# Changes to a minibinder against a GNAT family N-acetyltransferase

The target is a GNAT family N-acetyltransferase from Bacillaceae.

Target sequence: MKFIFLDFDVIKGEEIDLHLMKTVPGNKDKNWVPAYHFNISLSGLSKPIGKIDIRIGYNENLYYGGHIGYSVNEQYRGNHYAAKAVWLLRKVAHAHEMEKLFITCNPDNIASRKTCEYVGANLLEIVDVPKENEMYQRGEKEKCIYEWVCT

Starting binder: DLIKELVMEFLIELLKEFGVEYIKKGRKVIFKDKDGNEYSYSLYGYKEILKDFDSILEIAKEQ

Modelled complex:
């Protein structure tokens, strides 16, 4: 099945906008799914205050790696901008018929756990990453697995 | 933002000298691998090209 990226360009929110910066195609040989990468900006501005990405589709690695990754620049933290950016990605998830997805983080990443809780994701488990997974090799040995019903 | 566009133009021309073909389409530059898969970058996203520079060069090796 051939995947086609949609042109989201700018997803506008109340306090922040998401600006599409790049798209990365999937690769079946490497077990990669397609992904959209956005910058986060304050509404009406183009200066990035963070970044967020969403991976489209499902495979075994996404359980541990998650569908969504994000970071907010230190000086802009404490405003729930990561959670608000995750909420805006519902537009992308819905366009690709994704009703549920995983968001994961290291157990000691309190900020990310709060982001997951803020959007209403449910903690399924805290598990060891399999040793053969590249995340384990990079030192990510445990993950909180949150399931987000993004309807 | 003229400067960001000039930086972007410099980077894609440098990639072209390394054999990477590209397509400019609207406010995006697109690189294709041998299978026709498209990697798309915003013209305002020169930092993304910098981060991916080696990966984009690998696309050219697959040609």
């Amino acid at each position: 099945m051939k995947f086609i990226f949609l042109d989201f360009d700018v997803i506008k929110g109340e306090e922040i906008d998401l600006h599409l910066m790049k798209t990365v195609p999937g690769n079946k040989d490497k077990n990669w799914v397609p992904a959209y990468h956005f910058n986060i900006s304050l509404s009406g501005l183009s200066k990035p205050i963070g970044k967020i990405d969403i991976r489209i589709g499902y495979n075994e690695n996404l359980y541990y790696g998650g569908h969504i990754g994000y970071s907010v620049n230190e000086q802009y933290r404490g405003n729930h901008y990561a959670a608000k950016a995750v909420w805006l990605l519902r537009k992308v998830a819905h366009a690709h018929e994704m009703e549920k997805l995983f968001i994961t983080c290291n157990p000691d990443n309190i900020a990310s756990r709060k982001t997951c809780e803020y959007v209403g994701a449910n903690l399924l488990e805290i598990v060891d990453v399999p040793k053969e997974n590249e995340m384990y090799q990079r030192g990510e040995k445990e993950k909180c697995i949150y399931e987000w019903v993004c309807t | 933002d003229l400067i960001k566009e000039l930086v972007m133009e410099f980077l894609i021309e440098l990639l072209k000298e390394f054999g990477v073909e590209y397509i400019k389409k609207g406010r995006k530059v697109i690189f294709k691998d041998k299978d026709g898969n498209e990697y798309s970058y915003s013209l305002y996203g020169y930092k993304e090209i910098l981060k991916d520079f080696d990966s984009i060069l690998e696309i050219a090796k697959e040609q």

All structures and binding outcomes here are computed predictions, with no experimental measurements behind them.

## S40Q+Y41D

Of the starting design and this mutant, the better predicted binder is by far the starting design, which remains the parent. In the binder's third strand, Ser40 hydrogen-bonds backbone to backbone with target Thr23, while Tyr41 rests against target Lys22. The mutant cannot be placed reliably. A longer side chain at 40 or the missing ring at 41 may upset the pairing of the strands.

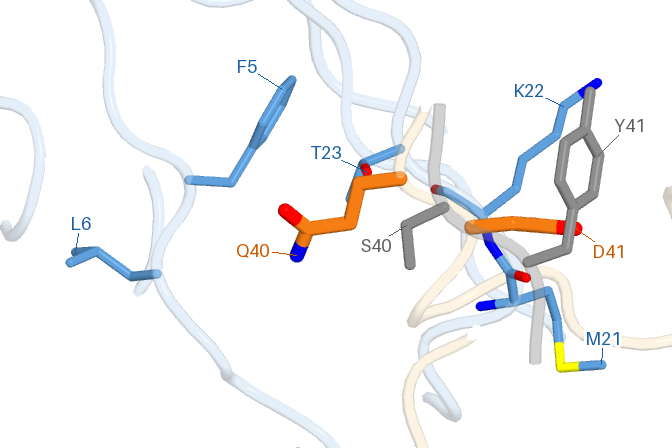
S40Q+Y41D laid onto the parent's pose, with old side chains gray, new ones orange, and target residues, including Met21, Lys22 and Thr23, blue. In every panel, a dashed line is a polar contact in that particular model; the text goes by what most predictions agree on, which may be fewer bonds.

## S42V+Y44M

These changes leave the predicted hold on the target much tighter, and the mutant becomes the parent. Binder Val42 keeps serine's backbone bond with target Met21 and extends its packing to Leu20. Binder Met44 lies against target His19, whereas tyrosine only grazed Met21. Elsewhere, binder Lys28 gains a salt bridge to target Asp9, and binder Ser40 adds hydrogen bonds with target Thr23. Valine's preference for strands may help, but neither change is tested alone.

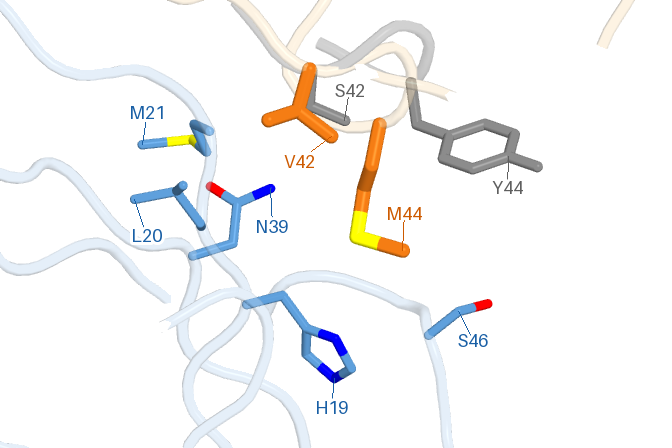
S42V+Y44M beside target His19, Leu20 and Met21.

## N37D+M44Y

This pair does essentially nothing to predicted binding, so the parent stays. Binder Asp37 keeps asparagine's contact with target Pro25 and adds a salt bridge to Lys2. Binder Tyr44 only brushes target His19 and Asn39, giving up methionine's packing, and binder Lys28 switches from target Asp9 to Asp7. A gain and a loss may be cancelling.

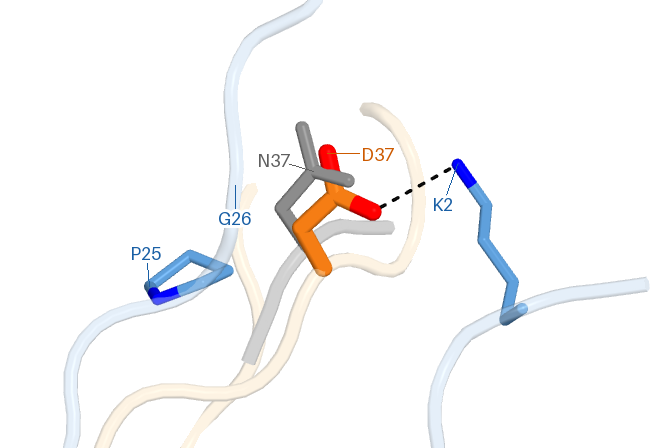
N37D beside target Lys2, Pro25 and Gly26.

## K28R+D35E

Between parent and mutant, the prediction favors the parent. Binder Arg28 forms its salt bridge with target Asp7, where lysine used Asp9. The backbone of binder Glu35 hydrogen-bonds to target Lys2, which Asp35 scarcely reached. Both changes preserve charge, so side-chain size or shape may matter, though the contacts do not clearly explain the loss.

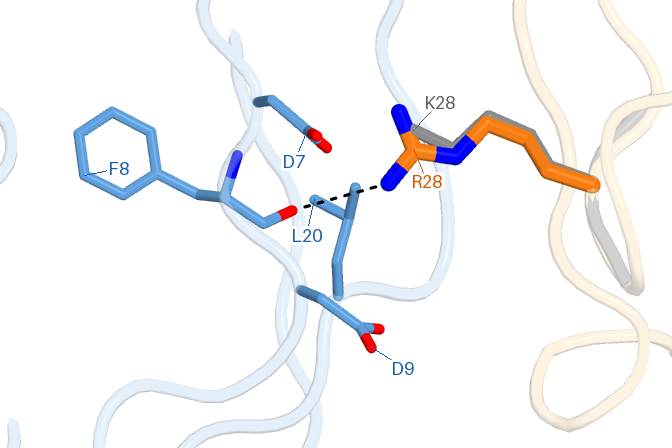
K28R near target Asp7, Asp9 and Leu20.

## M8L+V42S+M44Y

The modelled hold becomes tighter, and this mutant is the new parent. Binder Ser42 trades valine's packing for hydrogen bonds to the backbone of target Leu20 and Met21. Binder Tyr44 lies against target His19 as methionine did, but also hydrogen-bonds to it, touches Ser46 and bonds through its backbone to Asn39. Binder Lys25 and Lys28 now pair with target Asp7, Lys28 leaving Asp9, and binder Glu48 pairs with target Lys51.

Notice that positions 42 and 44 have returned to their starting residues. Only M8L separates this mutant from the starting design, so it accounts for the advantage over that design. Neither methionine nor leucine at this first-helix position makes steady target contact, which suggests an indirect effect through the binder's fold.

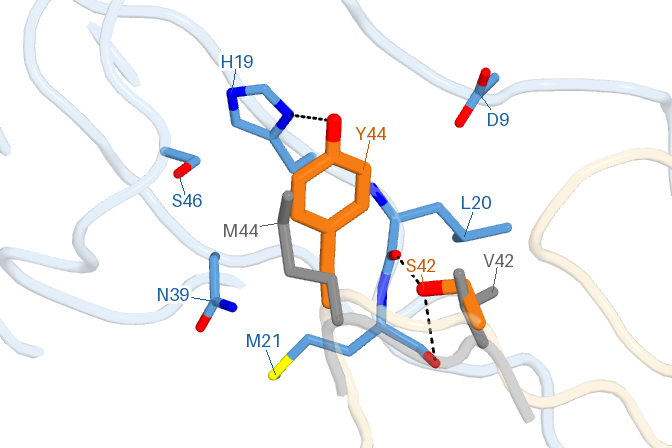
V42S+M44Y among target His19, Leu20, Met21, Asn39 and Ser46.

## E38V+Y44L

The effect is to reduce predicted binding. Binder Glu38 lies against target Phe5, which valine hardly reaches. Binder Leu44 retains contact with target His19, Ser46 and Asn39, but has no hydroxyl and loses the hydrogen bond to His19. The bridge from binder Glu48 to target Lys51 also disappears. Either change could be responsible.

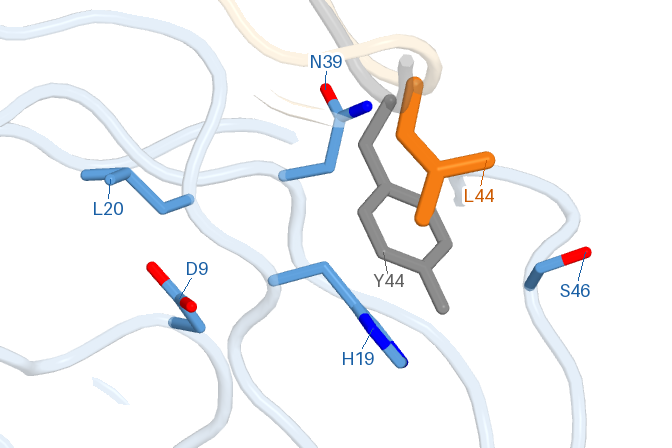
Y44L beside target His19, Asn39 and Ser46.

## K25R+N37I

Of the two designs, the parent is expected to bind better. Binder Arg25 loses the salt bridge that lysine made with target Asp7. Binder Ile37 exchanges asparagine's contact with target Pro25 for Lys2, Phe3 and Phe5. Binder Tyr44 and Glu48 also lose their polar links to target His19 and Lys51, respectively. The added nonpolar contact apparently fails to make up for these losses.

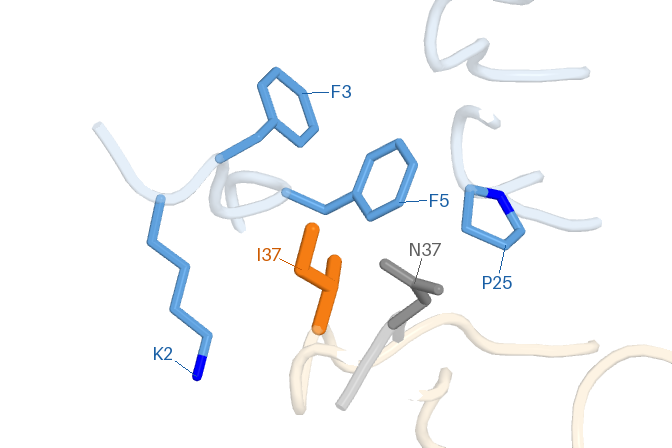
N37I with target Lys2, Phe3, Phe5 and Pro25.

## K28L+K32T+E38M

These changes leave the predicted grip far looser than the parent's. Binder Leu28 cannot keep lysine's salt bridge to target Asp7 and merely skims Leu20. Binder Met38 meets target Phe5 less closely than glutamate did, and binder Glu48 loses target Lys51. K32T removes a positive charge near target Lys2, which should ease repulsion, but any benefit seems outweighed.

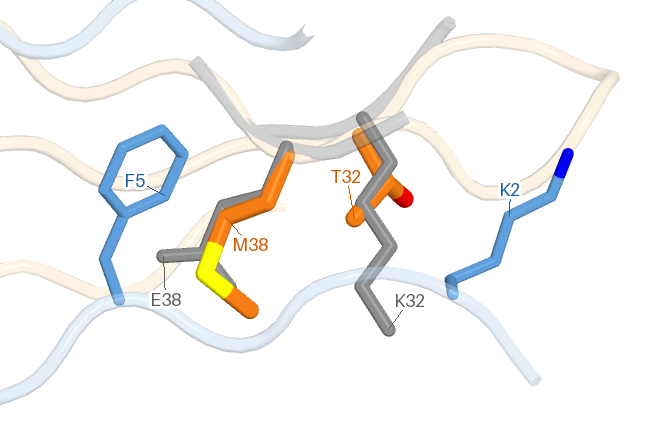
K32T+E38M with target Lys2 and Phe5.

## G36Q+E38K

Relative to the parent, this pair lowers predicted binding. Binder Gln36, like glycine, makes only marginal contact with target Lys2. Binder Lys38 loses glutamate's close fit against target Phe5 and reverses the charge. That may be the cost, although replacing a flexible glycine could also strain the backbone.

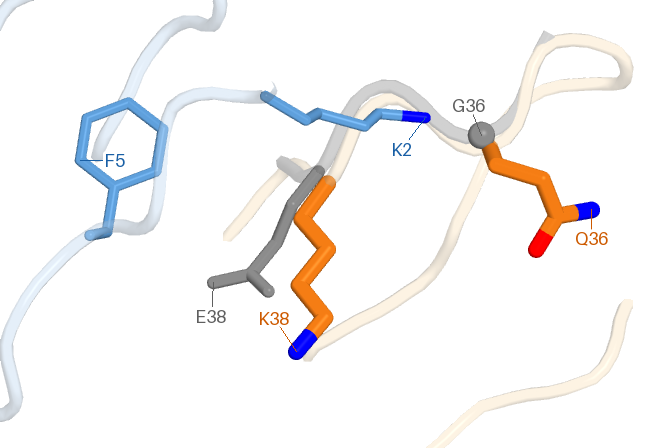
G36Q+E38K near target Lys2 and Phe5.

## G36D+N37V+Y39L

The parent is by far the better predicted binder. Its Asn37 and Tyr39 both rest on target Pro25, with its Gly36 just reaching target Lys2. The mutant has no dependable bound arrangement, so its contacts are unknown. Aromatic rings stack well against proline, making the loss of Tyr39 one plausible cause.

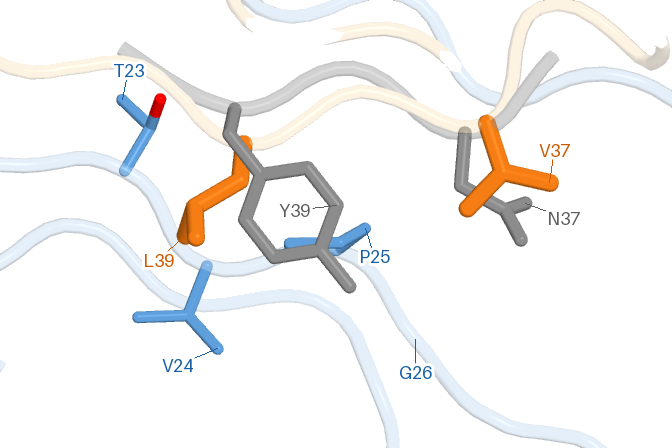
N37V+Y39L beside target Thr23, Val24, Pro25 and Gly26.

## E38D+Y41P

The computed hold is much looser, and no convincing complex emerges. In the parent, binder Glu38 contacts target Phe5 and binder Tyr41 contacts target Lys22. Aspartate has a shorter reach than glutamate. Proline removes the aromatic ring and lacks a backbone NH, so it may also distort the strand that pairs with the target.

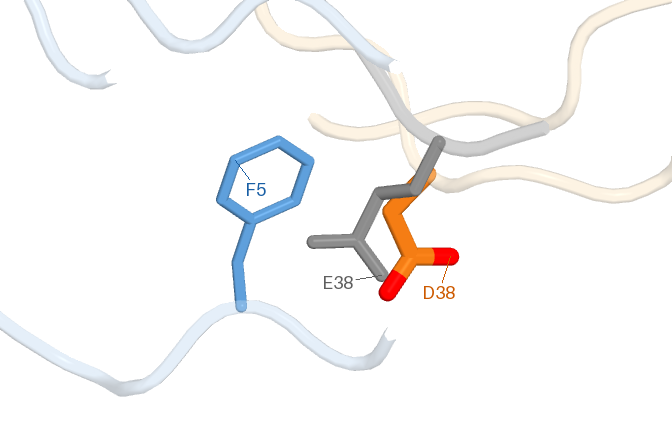
E38D laid onto the parent's pose beside target Phe5.

## S40W+Y41V+S42W

This combination sharply reduces predicted binding and gives no trustworthy placement. The parent's Ser40 and Ser42 use both backbone and hydroxyl groups to bond with the target strand, at Thr23 and at Leu20 and Met21, respectively. Tryptophans may be too bulky for this close approach, while valine removes the ring that lay against target Lys22.

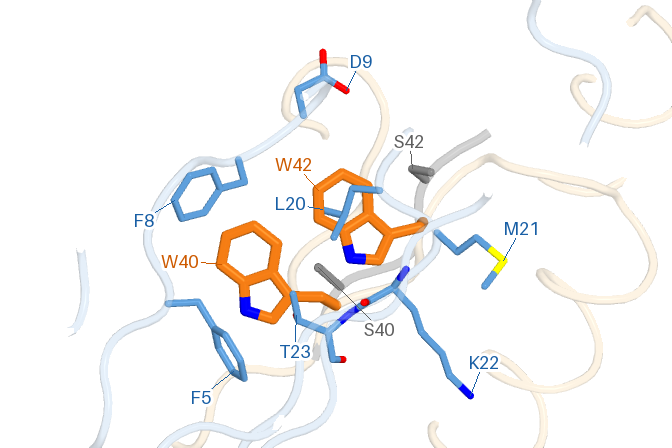
S40W+S42W laid onto the parent's pose along target Leu20, Met21, Lys22 and Thr23.

## K16E+N37D

The better predicted binder here is the mutant, which becomes the parent. Binder Asp37 preserves asparagine's contact with target Pro25 and adds a salt bridge to Lys2, while binder Ser40 regains a hydrogen bond to the backbone of target Thr23. Binder position 16 has no steady target contact before or after.

The new charge pair is an appealing explanation, but N37D brought no net gain alongside M44Y in an earlier parent. K16E may contribute indirectly, so the credit belongs to the pair.

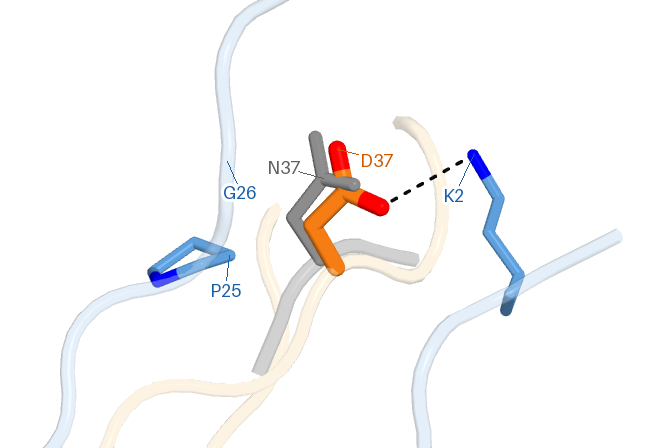
N37D with target Lys2, Pro25 and Gly26.

## D37V+E38L

These changes leave the modelled hold far weaker. Binder Val37 still touches target Pro25 but cannot form aspartate's bridge to Lys2, and the backbone of binder Asp35 loses its bond to that same lysine. Binder Leu38 only grazes target Phe5, where glutamate sat closely. This patch seems to suit acidic side chains better than hydrophobic ones.

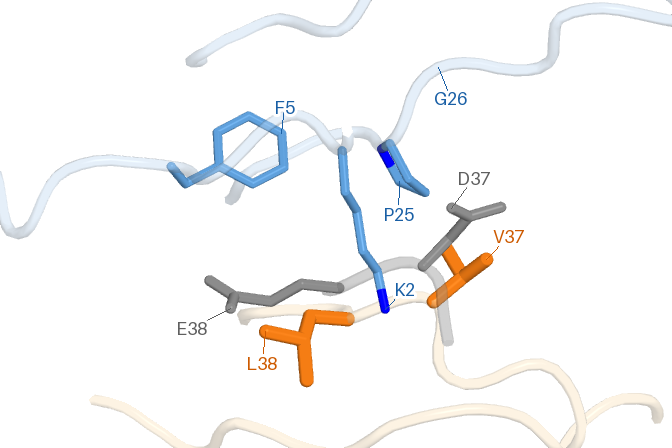
D37V+E38L near target Lys2, Phe5 and Pro25.

## E38D+Y41V

Predicted binding falls steeply, with no reliable bound structure. Both changes shorten binder side chains that lay against the target, Glu38 on Phe5 and Tyr41 on Lys22. Aspartate keeps the charge and valine suits a strand, so those properties together appear insufficient without the reach of the original residues.

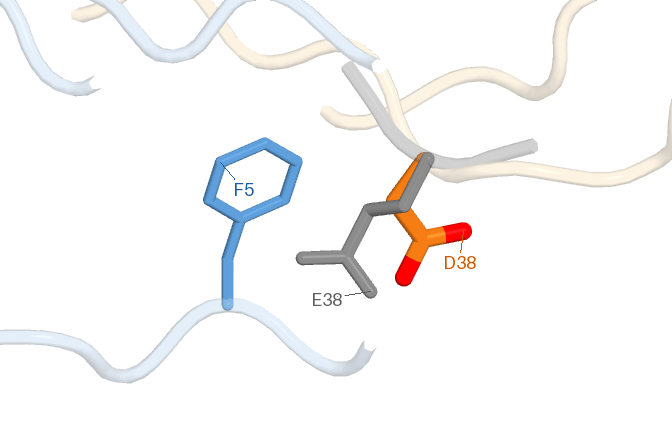
E38D beside target Phe5.

## E21K+K32Y

Neither design is the better predicted binder, and the parent is retained. Binder position 21 lies in a loop and position 32 in the second strand. Neither engages the target steadily before or after the change, which is consistent with the tie.

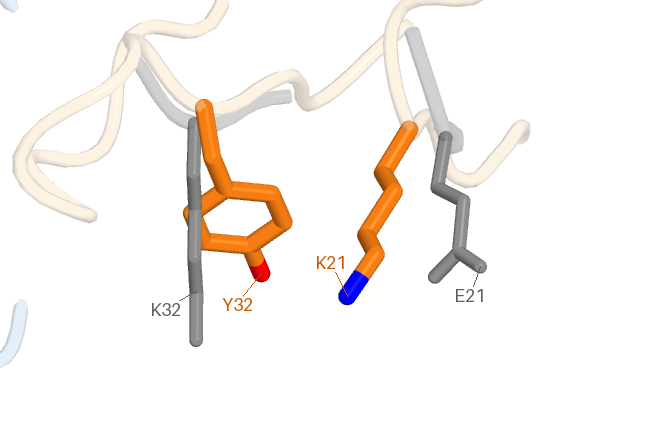
E21K+K32Y, with no target residue close enough to draw.

## F31Y+K32Y+L43D

The predicted hold is looser than the parent's. None of these binder positions has lasting target contact in either design, and binder Ser42 even gains a hydrogen bond to the backbone of target Met21. The contacts therefore do not explain the result. Since K32Y was tolerated alongside E21K, added polarity at 31 or 43 may be disturbing the binder's own packing.

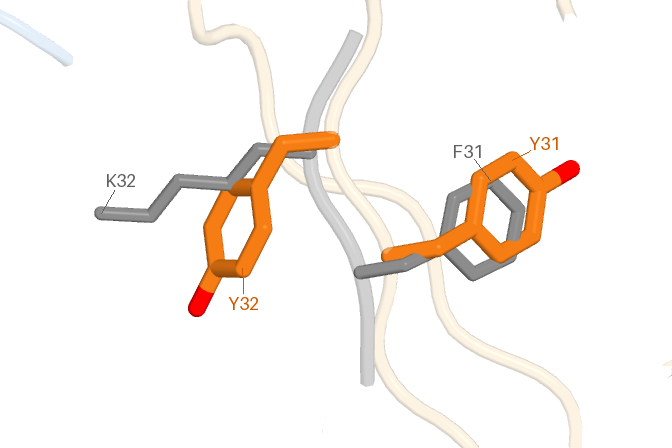
F31Y+K32Y, with no target residue near enough to appear.

## D35T+S40Y

This mutant greatly reduces computed binding. Binder Tyr40 keeps its backbone bonds with target Thr23, hydrogen-bonds to Asp7 and spreads over Leu20 and Lys22, but loses the bonds that serine's hydroxyl made to Thr23. Binder Thr35 loses the backbone bond to target Lys2, and binder Glu38 comes away from target Phe5. A large residue may touch more of the target while displacing better interactions.

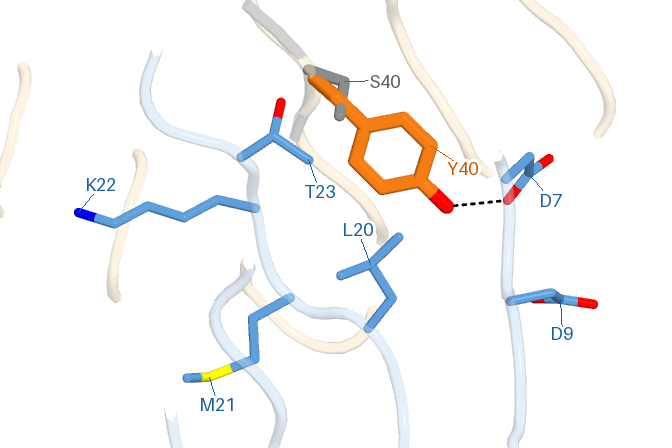
S40Y among target Asp7, Leu20, Lys22 and Thr23.

## K28L+D52L

The prediction favors the parent by a wide margin, and the mutant's position on the target is uncertain. In the parent, binder Lys28 bridges target Asp7 and Asp9, while Asp52 in the binder's second helix pairs with target Lys22. Leucine can replace neither interaction, so lost charge pairing is a likely cause.

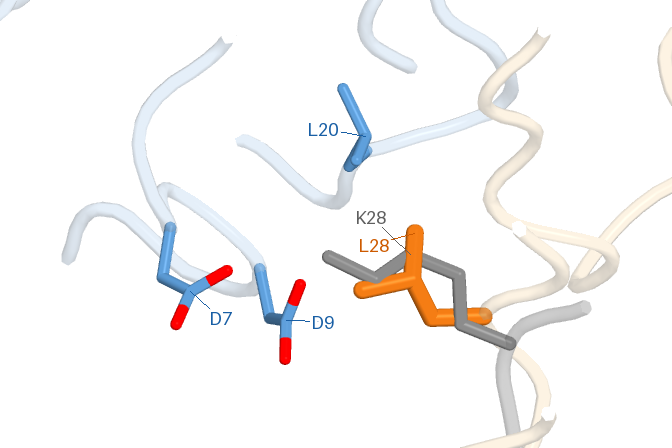
K28L laid onto the parent's pose near target Asp7, Asp9 and Leu20.

## The resulting design: M8L+K16E+N37D

The best design overall is the parent established by K16E+N37D, which also carries M8L. It is predicted to bind far better than the starting design, with a confidently modelled interface.

Final sequence: DLIKELVLEFLIELLEEFGVEYIKKGRKVIFKDKDGDEYSYSLYGYKEILKDFDSILEIAKEQ

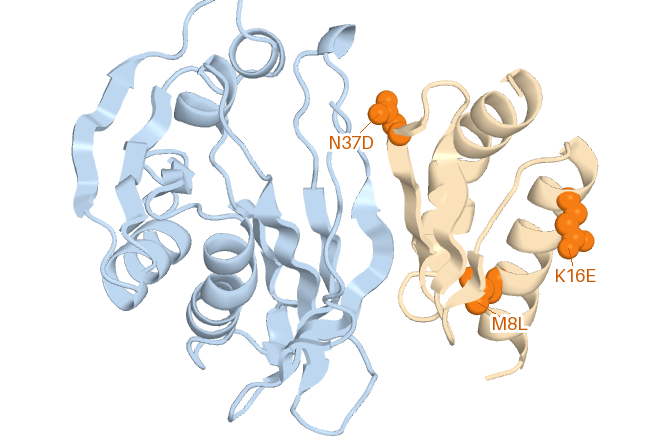
The final complex, with the target pale blue, the binder pale orange and the side chains changed by M8L+K16E+N37D as orange spheres.

## What this target wants from a binder

The predictions favor a binder strand paired with the target's backbone at Met21 and Thr23. Small side chains suit binder positions 40 and 42: serine at 40, and serine or valine at 42. Binder Tyr39 and Tyr41 supply rings against target Pro25 and Lys22, while tyrosine or methionine at 44 covers target His19.

Around this strand, they favor complementary charges: binder Lys25 and Lys28 toward the target's Asp7 and Asp9 patch, binder Asp37 toward target Lys2, and binder Glu48 and Asp52 toward target Lys22. Glutamate is preferred at binder position 38, against target Phe5. Away from the interface, leucine is favored at binder position 8, and Glu16 accompanies Asp37.

The predictions argue against bulk at binder position 40, removing the ring at 41, replacing Glu38, and hydrophobic residues at 28 or 37. Because those changes were tried in combinations, these cautions rest on recurring patterns rather than isolated effects.